Target: a cyclase from Actinomycetota; the sequence may be one domain of it: MTTLRIEHPTPDYDAWKQVFDADPLGREQSGVRGYRILRSVGDPTLVMIDLDFDSAGEAESFLTRLRVLWQSNPLLTGNPKARVVETAESKDY

Starting binder, a 94-residue minibinder: DDDLEEMERYFEEIARRARERGLPVSEEVIREARRELREIYREYRRRRGRRDFFRLLRRRFRRLRRRYGDDSELLEALIIIILGAAASFLAANQ

The predicted pose of the binder on its target:
Amino acid sequence: MTTLRIEHPTPDYDAWKQVFDADPLGREQSGVRGYRILRSVGDPTLVMIDLDFDSAGEAESFLTRLRVLWQSNPLLTGNPKARVVETAESKDY
Amino acid sequence: DDDLEEMERYFEEIARRARERGLPVSEEVIREARRELREIYREYRRRRGRRDFFRLLRRRFRRLRRRYGDDSELLEALIIIILGAAASFLAANQ
């Protein structure tokens, strides 16, 4: 399982969520199998998004398209950080 | 209409940036994006609120994807330009 892990500030979460829900790049059609939106308990302006893919290649391709979107539309996000990661271990207790 | 002129200014700037980044911003892309943006503006004027606006935007993106296909560079350019102009306008007019 490969995950594209994104974080950025978002002072207006509801406005940001509306853009996310518009799904401009077509997440499912791009190989996103699921996602998680996480909010920092201690910092209400911080949002983190995990997008899950079947492969690193799909995740990197989607990230490339996201970077074009961010650069072409600077009002949509601040200065986002993104990493493609693999699950090394998972345990339920 | 001042709001439409403002949205047109955002449209032109976003289209220029997209072209600079190598997206295929052809006359067809410009015509299609302008048509979609005008429909979005018309829905905005009906005062449906921001939630209804983005719901309509999602529907229009779905229709465009069906028409042009998921892997189309033309579709990518259309979506980036339409989303950028609409989002910029809404941010300026919260």

Every structure and every outcome below is computed, and no experiment has yet tested any of them.

## Trial 1: A18S + I79V

A18S + I79V is predicted to strengthen binding, and both replacements are carried forward. Position 18 is in the binder's first helix, where A18 has no steady target contact and S18 only brushes target S72. Position 79 is in the fourth helix, and both I79 and V79 rest against target P24. Valine is slightly smaller than isoleucine but just as greasy, so it plausibly suits the same spot. The contacts hardly change, so they do not explain the gain, and the two replacements cannot be separated.

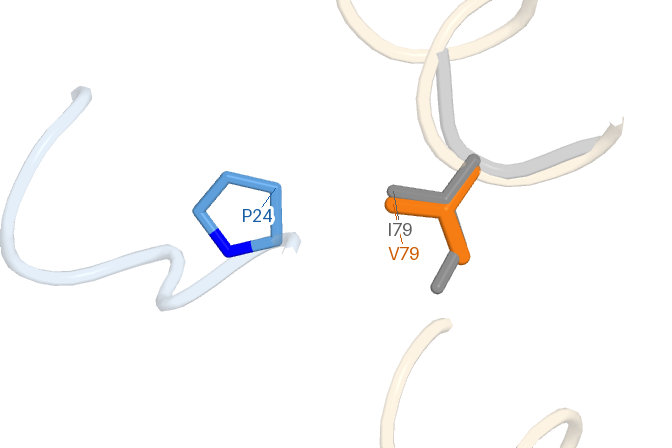
I79V in close-up, with the old side chain in gray, the new one in orange and target P24 in blue. Only one of the repeated predictions is pictured each time, with dashes for its possible hydrogen bonds; a bond that most other predictions lack is treated as absent in the text.

## Trial 2: A91P

With A91P, predicted binding weakens sharply, and the current lead stays as it is. A91 lies near the end of the binder's fourth helix and has no steady contact with the target, so no lost contact accounts for the drop. With P91 the model finds no dependable placement of the binder on the target. Proline fits poorly inside a helix, so the likely harm is to the helix that carries much of the interface, not to a contact of residue 91 itself.

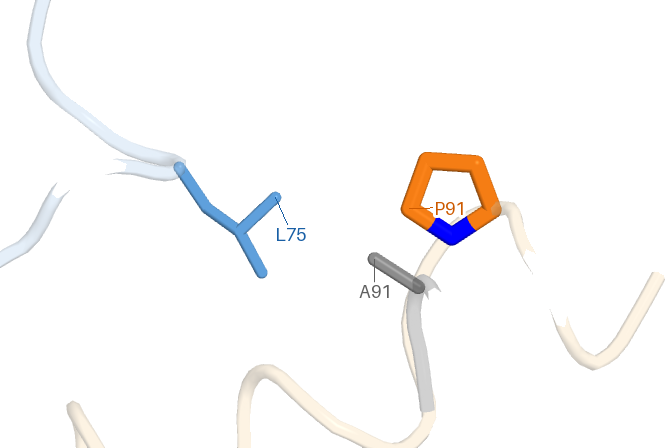
A91P, with the variant laid onto the earlier design's pose and target L75 drawn.

## Trial 3: S18R + V79Y

The pair S18R + V79Y is predicted to weaken binding, so neither replacement is kept. In the current lead, S18 on the first helix grazes target S72, while V79 on the fourth helix sits against target P24. With R18 and Y79 together, the modelled complex has no reliable arrangement, so no new contacts can be read for either. Tyrosine is much larger than valine and may be too bulky for the place beside target P24. Arginine at 18 also adds size and charge, and the trial cannot say which of the two matters more.

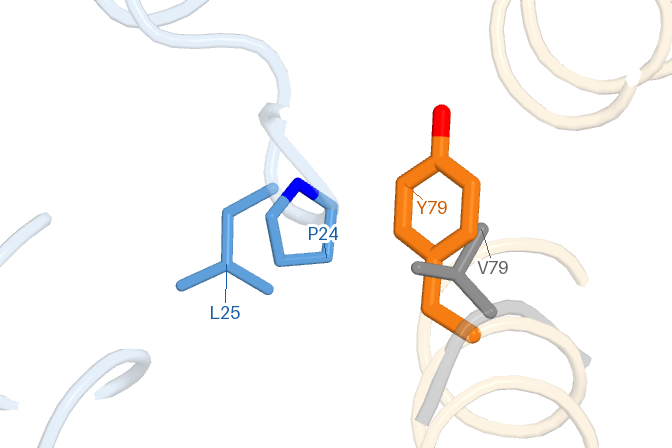
V79Y, with the variant laid onto the earlier design's pose and target P24 and L25 drawn.

## Trial 4: R17H + I80K

R17H + I80K makes the modelled interface deteriorate badly, and the current lead is unchanged. R17, on the first helix, lies against target P74. I80, on the fourth helix, lies against target L69. Once both are replaced, the binder no longer settles in a trustworthy pose. Lysine puts a charge where isoleucine offers a greasy surface to a leucine, which is a probable cost. H17 changes at the same time, so its share of the loss stays unknown.

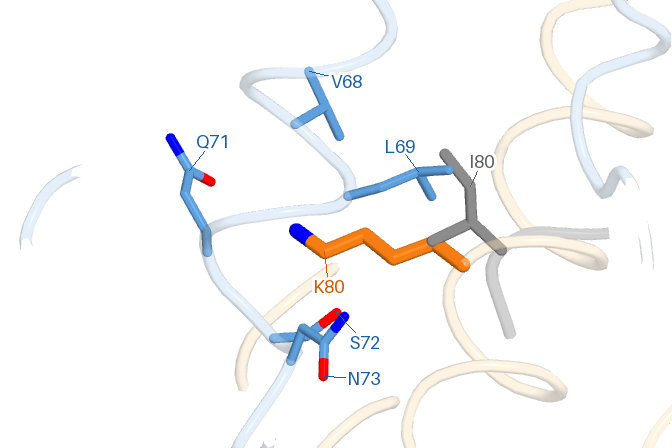
I80K in close-up, with target V68, L69, Q71, S72 and N73 drawn.

## Trial 5: E76F

The modelled interface improves with E76F, which joins the current lead. Residue 76 is in the binder's fourth helix. E76 forms a salt bridge with target R65; F76 gives that up and lies against target L25, R65 and V68 instead. The likely reason is that a large aromatic side chain gains more from this partly greasy patch than the single charge pair provided. Elsewhere, binder R50 on the third helix picks up a hydrogen bond to target Q18.

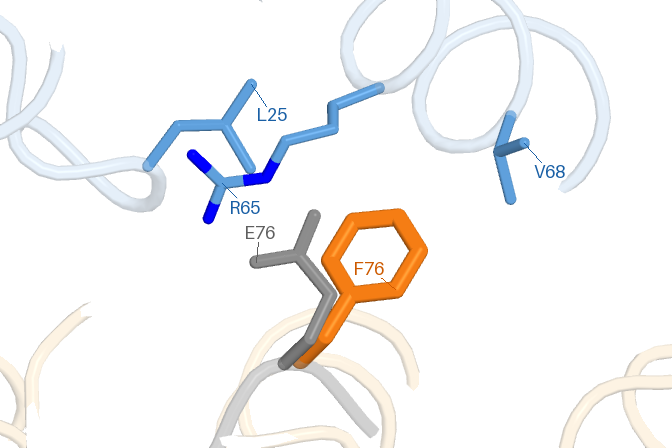
E76F in close-up, with target L25, R65 and V68 drawn.

## Trial 6: A87L

A87L is predicted to strengthen binding and is carried forward. A87 is further along the fourth helix and makes only light contact with target L75 and L76. L87 reaches target V19 and settles firmly against target L76. Leucine is larger than alanine and equally nonpolar, so the gain probably comes from greasy surface that alanine is too small to cover.

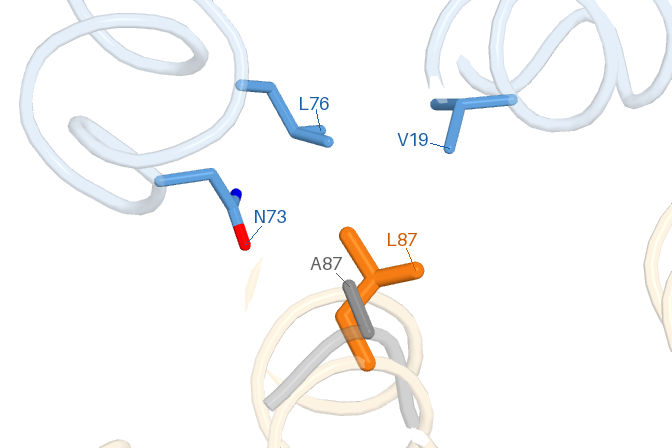
A87L in close-up, with target V19, N73 and L76 drawn.

## Trial 7: R21K + I80V + L83M

This triple replacement is predicted to weaken binding, and none of it is kept. On the first helix, K21 touches target Q71 and S72 as lightly as R21 does. On the fourth helix, I80 rests on target V68 and L69; V80 loses both, though its backbone now hydrogen-bonds to target N73. L83 covers target V19, P24 and L69, whereas M83 keeps only V19 and P24. The shared loss is contact with target L69, which may be part of the cost. The three replacements are not tested apart here.

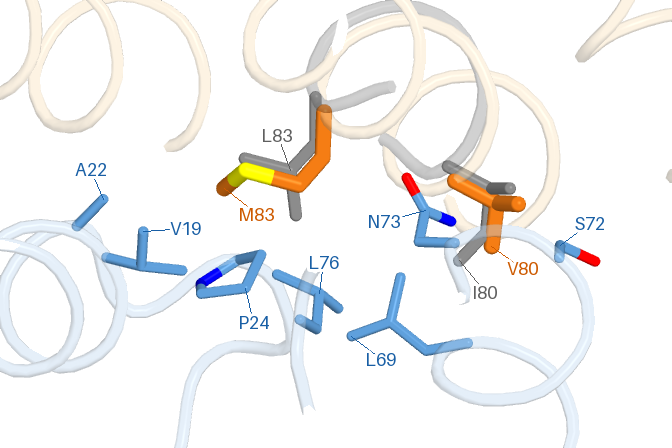
L83M and I80V in close-up, with target V19, A22, P24, L69, S72, N73 and L76 drawn.

## Trial 8: F76Q + L83Q

F76Q + L83Q weakens predicted binding, and the current lead stands. Both residues are on the fourth helix. Q76 still meets target L25 and R65 but loses V68, while Q83 keeps target L69 and loses V19 and P24. Glutamine is polar, so it probably repays these greasy neighbors less well than phenylalanine or leucine.

Other contacts shift too. Binder F54 gains target A15, and binder R65 trades its hydrogen bond to the backbone of target P24 for one to the backbone of A22, while also lying against D23. Binder D70 loses target Q29, and L87 loses target L76. The pair shares the blame.

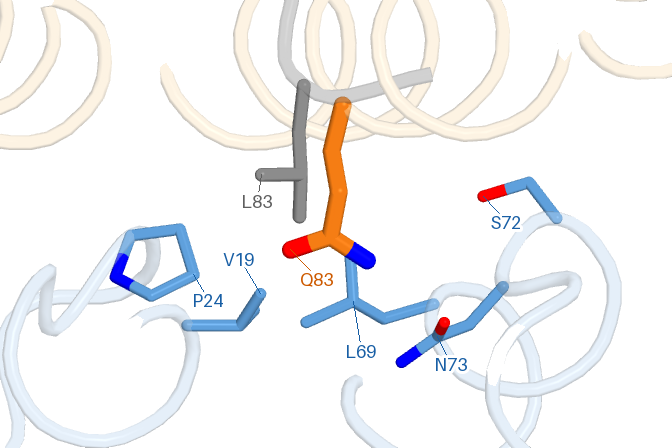
L83Q in close-up, with target V19, P24, L69, S72 and N73 drawn.

## Trial 9: L57Y

For L57Y, the predicted loss of binding is large, and the replacement is dropped. L57 is on the binder's third helix and only skims target A22. With Y57, the model gives no pose that can be relied on. Since L57 contributes so little contact, its loss is a poor explanation. More likely, the bulkier, partly polar tyrosine does not fit where leucine does.

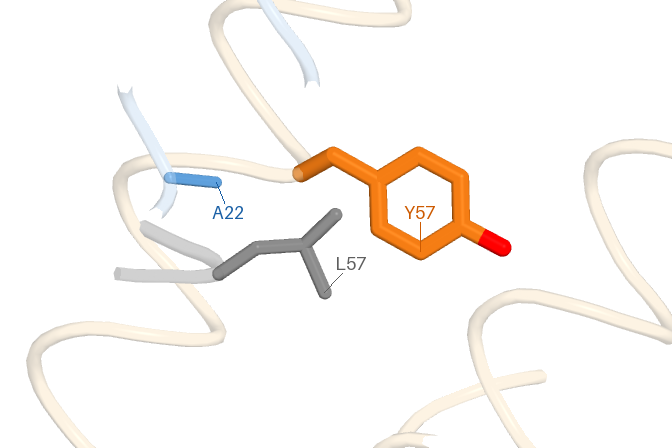
L57Y in close-up, with target A22 drawn.

## Trial 10: R50V + R58K

R50V + R58K is predicted to strengthen binding, and both replacements enter the current lead. Both positions are on the third helix. R50 lightly touches target Q18, and V50 has no steady contact. R58 lies against target A22 and hydrogen-bonds to the backbone of target D21; K58 keeps A22 but loses that bond.

Binder R65 now rests against target Q29 but gives up its bond to the backbone of target P24, and binder D70 leaves Q29. On balance these contacts do not clearly explain the gain. Lysine does preserve the positive charge at 58, and the two replacements remain unseparated.

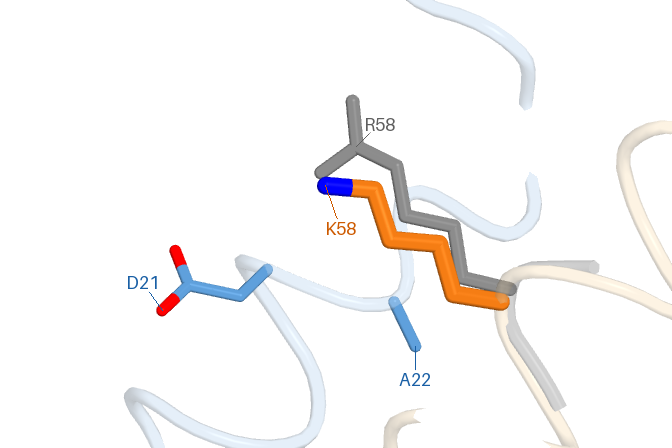
R58K in close-up, with target D21 and A22 drawn.

## Trial 11: S26N + L87A

Predicted binding falls steeply with S26N + L87A, so the current lead keeps S26 and L87. Residue 26 is in a loop and has no steady target contact as either serine or asparagine. On the fourth helix, L87 covers target V19 and L76, while A87 retains only L76. The smaller side chain leaves target V19 uncovered, a likely part of the loss. Binder R21 gains a hydrogen bond to target Q71, and binder R65 no longer lies against target Q29. A silent contact list at 26 does not prove that S26N is harmless.

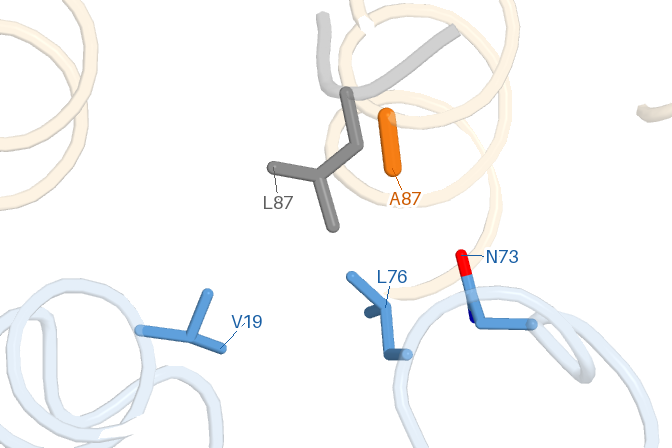
L87A in close-up, with target V19, N73 and L76 drawn.

## Trial 12: L83H

L83H alone makes the modelled interface far worse, and it is not kept. L83, on the fourth helix, lies against target V19, P24 and L69, all nonpolar. With H83 the model offers no confident placement, so the new contacts cannot be described. Histidine is more polar than leucine, which probably makes it a poor match for this greasy cluster.

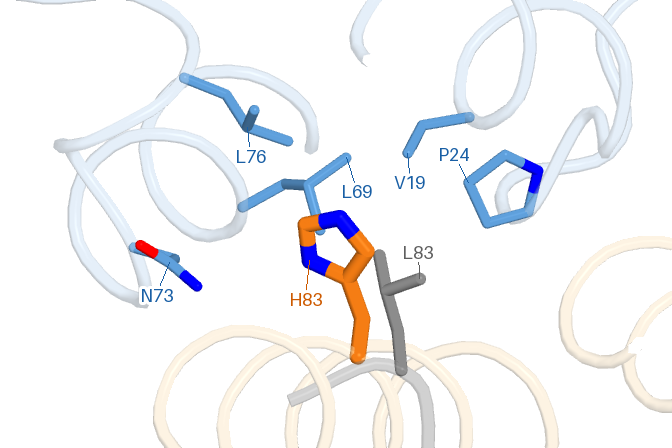
L83H in close-up, with target V19, P24, L69, N73 and L76 drawn.

## Trial 13: F61H + V79A

F61H + V79A is predicted to weaken binding severely, leaving the current lead in place. F61 on the third helix lies against target A22 and P24, and V79 on the fourth helix also meets P24. Both replacements therefore bear on the same target proline. The variant has no dependable modelled pose. Histidine is less greasy than phenylalanine, and alanine is smaller than valine, so cover over target P24 probably suffers. Which replacement does more damage is not resolved.

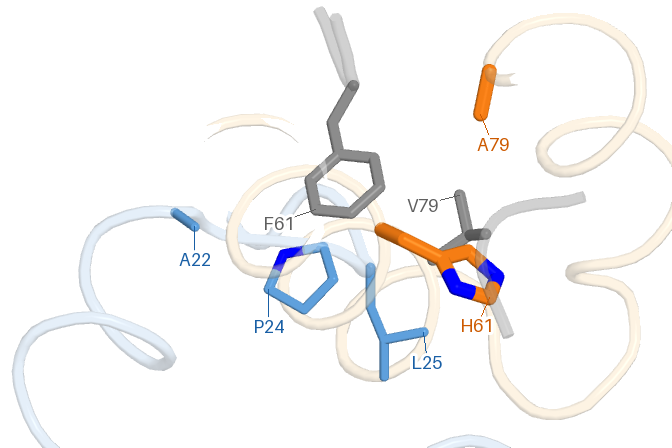
F61H and V79A, with the variant laid onto the earlier design's pose and target A22, P24 and L25 drawn.

## Trial 14: K58Y + F61V

The outcome for K58Y + F61V is a large predicted loss of binding, and neither replacement is adopted. Both are on the third helix. Y58 keeps target A22 and adds D21, so contact there is not lost. V61 keeps target P24 but no longer reaches A22, and valine's smaller size is a plausible cause of harm.

Around them, binder R21 gains target Q71, F54 gains A15 and R65 gains packing against D23. In exchange, binder R65 leaves target G26 and Q29, and L83 leaves L69. The pair does not show how much either replacement contributes.

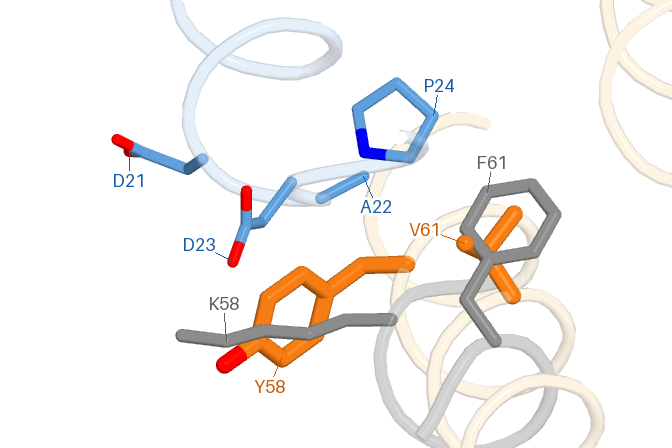
K58Y and F61V in close-up, with target D21, A22, D23 and P24 drawn.

## Trial 15: I14E

I14E is predicted to leave binding about the same, and the current lead keeps I14. This first-helix residue has no steady target contact as isoleucine; as glutamate it grazes target S72. Binder R21 also comes to rest on target S72, while binder R65 loses target Q29. These small shifts may offset each other. Position 14 seems to sit at the edge of the interface, where even a charge is tolerated in the model.

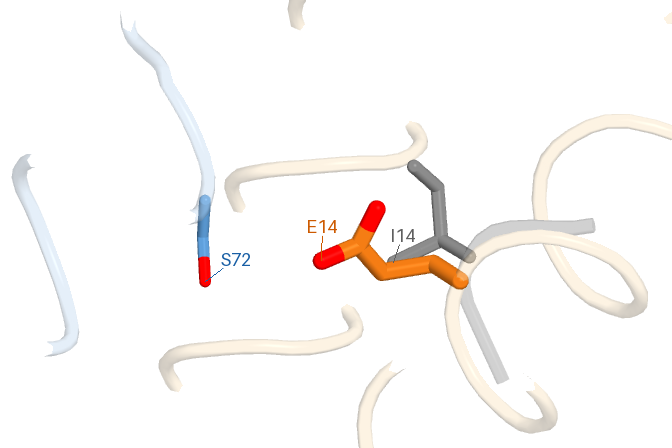
I14E in close-up, with target S72 drawn.

## Trial 16: L83Q

On its own, L83Q is predicted to weaken binding greatly, and L83 remains. The leucine touches target V19, P24 and L69; with Q83 no trustworthy pose emerges. Here the effect belongs to one replacement, unlike the earlier pair with F76Q. Glutamine's polar end is probably ill suited to the nonpolar surface that leucine covers.

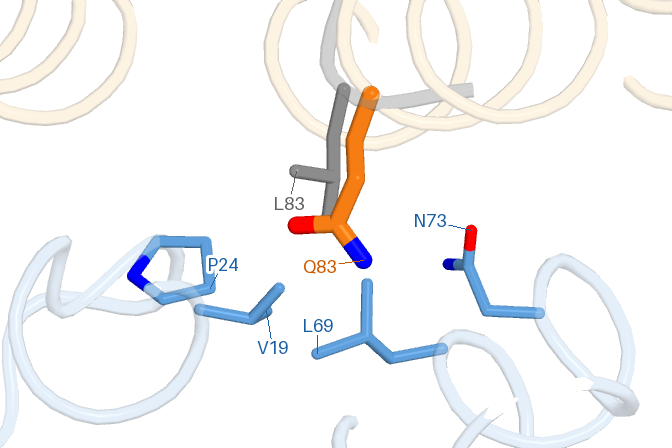
L83Q in close-up, with target V19, P24, L69 and N73 drawn.

## Trial 17: R21L + R65G

R21L + R65G causes the modelled interface to deteriorate greatly, and both arginines stay. On the first helix, R21 hydrogen-bonds to target S72; L21 instead lies against target Q71 and S72. On the third helix, binder R65 forms a salt bridge with target D23, hydrogen-bonds to that residue's backbone, and rests on target G26 and Q29. G65 has no steady contact at all. Losing the side chain and its positive charge beside target D23 is the likelier main cost, though R21L is not tested alone.

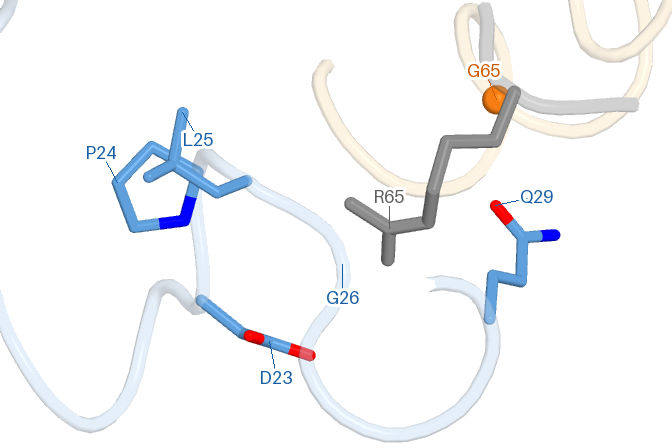
R65G in close-up, with target D23, P24, L25, G26 and Q29 drawn.

## Trial 18: I80L + L83I

Exchanging these two side chains, I80L + L83I, is predicted to weaken binding heavily, and the current lead is retained. On the fourth helix, I80 meets target L69, and L83 meets target V19, P24 and L69. After the exchange, the model reaches no confident pose. Leucine and isoleucine are equally greasy and alike in size, so the difference probably lies in side-chain shape. The trial cannot tell which position is the more sensitive.

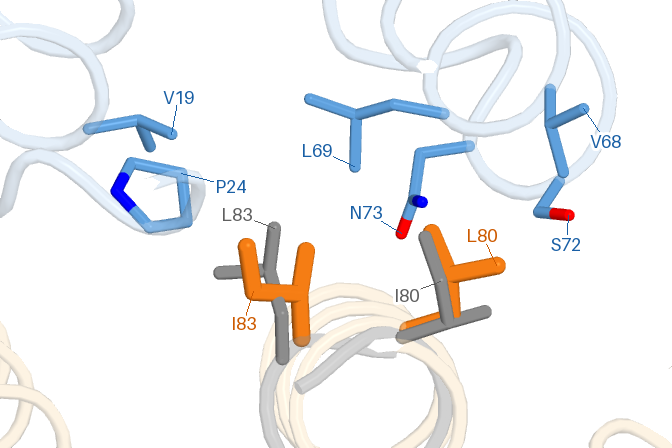
L83I and I80L in close-up, with target V19, P24, V68, L69, S72 and N73 drawn.

## Trial 19: I14M + I40L + R59E

I14M + I40L + R59E is predicted to strengthen binding, and all three replacements are carried forward. M14, on the first helix, brushes target S72, which I14 does not steadily touch. Positions 40 on the second helix and 59 on the third have no steady target contact before or after. Binder R21 also comes to rest on target S72. These light contacts are too little to explain the gain, and it cannot be assigned to any one replacement.

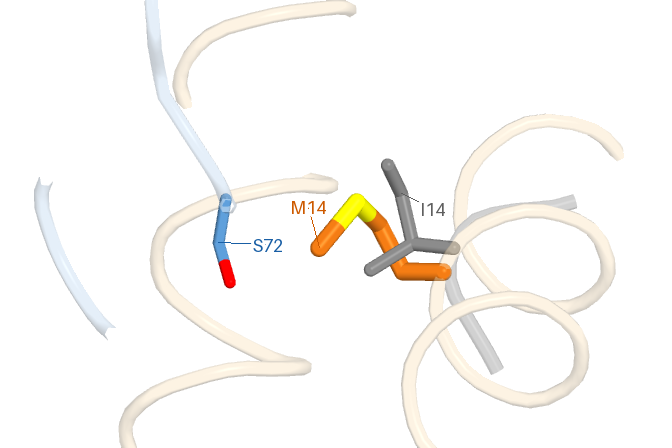
I14M in close-up, with target S72 drawn.

## The final design

The lead after Trial 19 is the best design overall, with a large predicted improvement over the starting binder. Its sequence: DDDLEEMERYFEEMARRSRERGLPVSEEVIREARRELRELYREYRRRRGVRDFFRLLKERFRRLRRRYGDDSELLFALVIIILGAALSFLAANQ

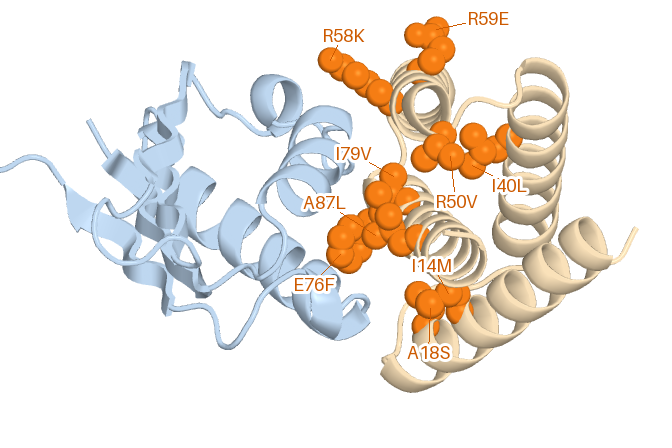
The whole final complex, with the target in pale blue, the binder in pale orange and the side chains that differ from the start shown as orange spheres.

## What this target wants from a binder

The predictions favor a greasy fourth helix. Position 83 is the clearest case: leucine covers target V19, P24 and L69, and histidine or glutamine alone is heavily penalized. Methionine and isoleucine also appear only in losing combinations, so leucine is the safest choice. At 80, isoleucine against target V68 and L69 is favored, though lysine, valine and leucine were each tried only alongside other replacements.

Position 76 favors phenylalanine over the original glutamate, with target L25, R65 and V68 around it. Position 87 favors leucine over alanine, to cover target V19 and L76. At 79, a mid-sized aliphatic side chain suits target P24; tyrosine and alanine fare badly, but only in pairs.

The third helix supplies the rest. Phenylalanine at 61 belongs over target A22 and P24, with doubt because both its replacements came in pairs. Arginine at 65 answers the charge of target D23 and should probably be kept. Lysine at 58 is acceptable beside target A22, and leucine at 57 should not become tyrosine.

What to avoid is polar side chains in the greasy cluster, side chains too small to cover it, and proline at 91 in the fourth helix. Weak contact is no promise of freedom, as 57 and 91 show, whereas position 14 tolerates glutamate.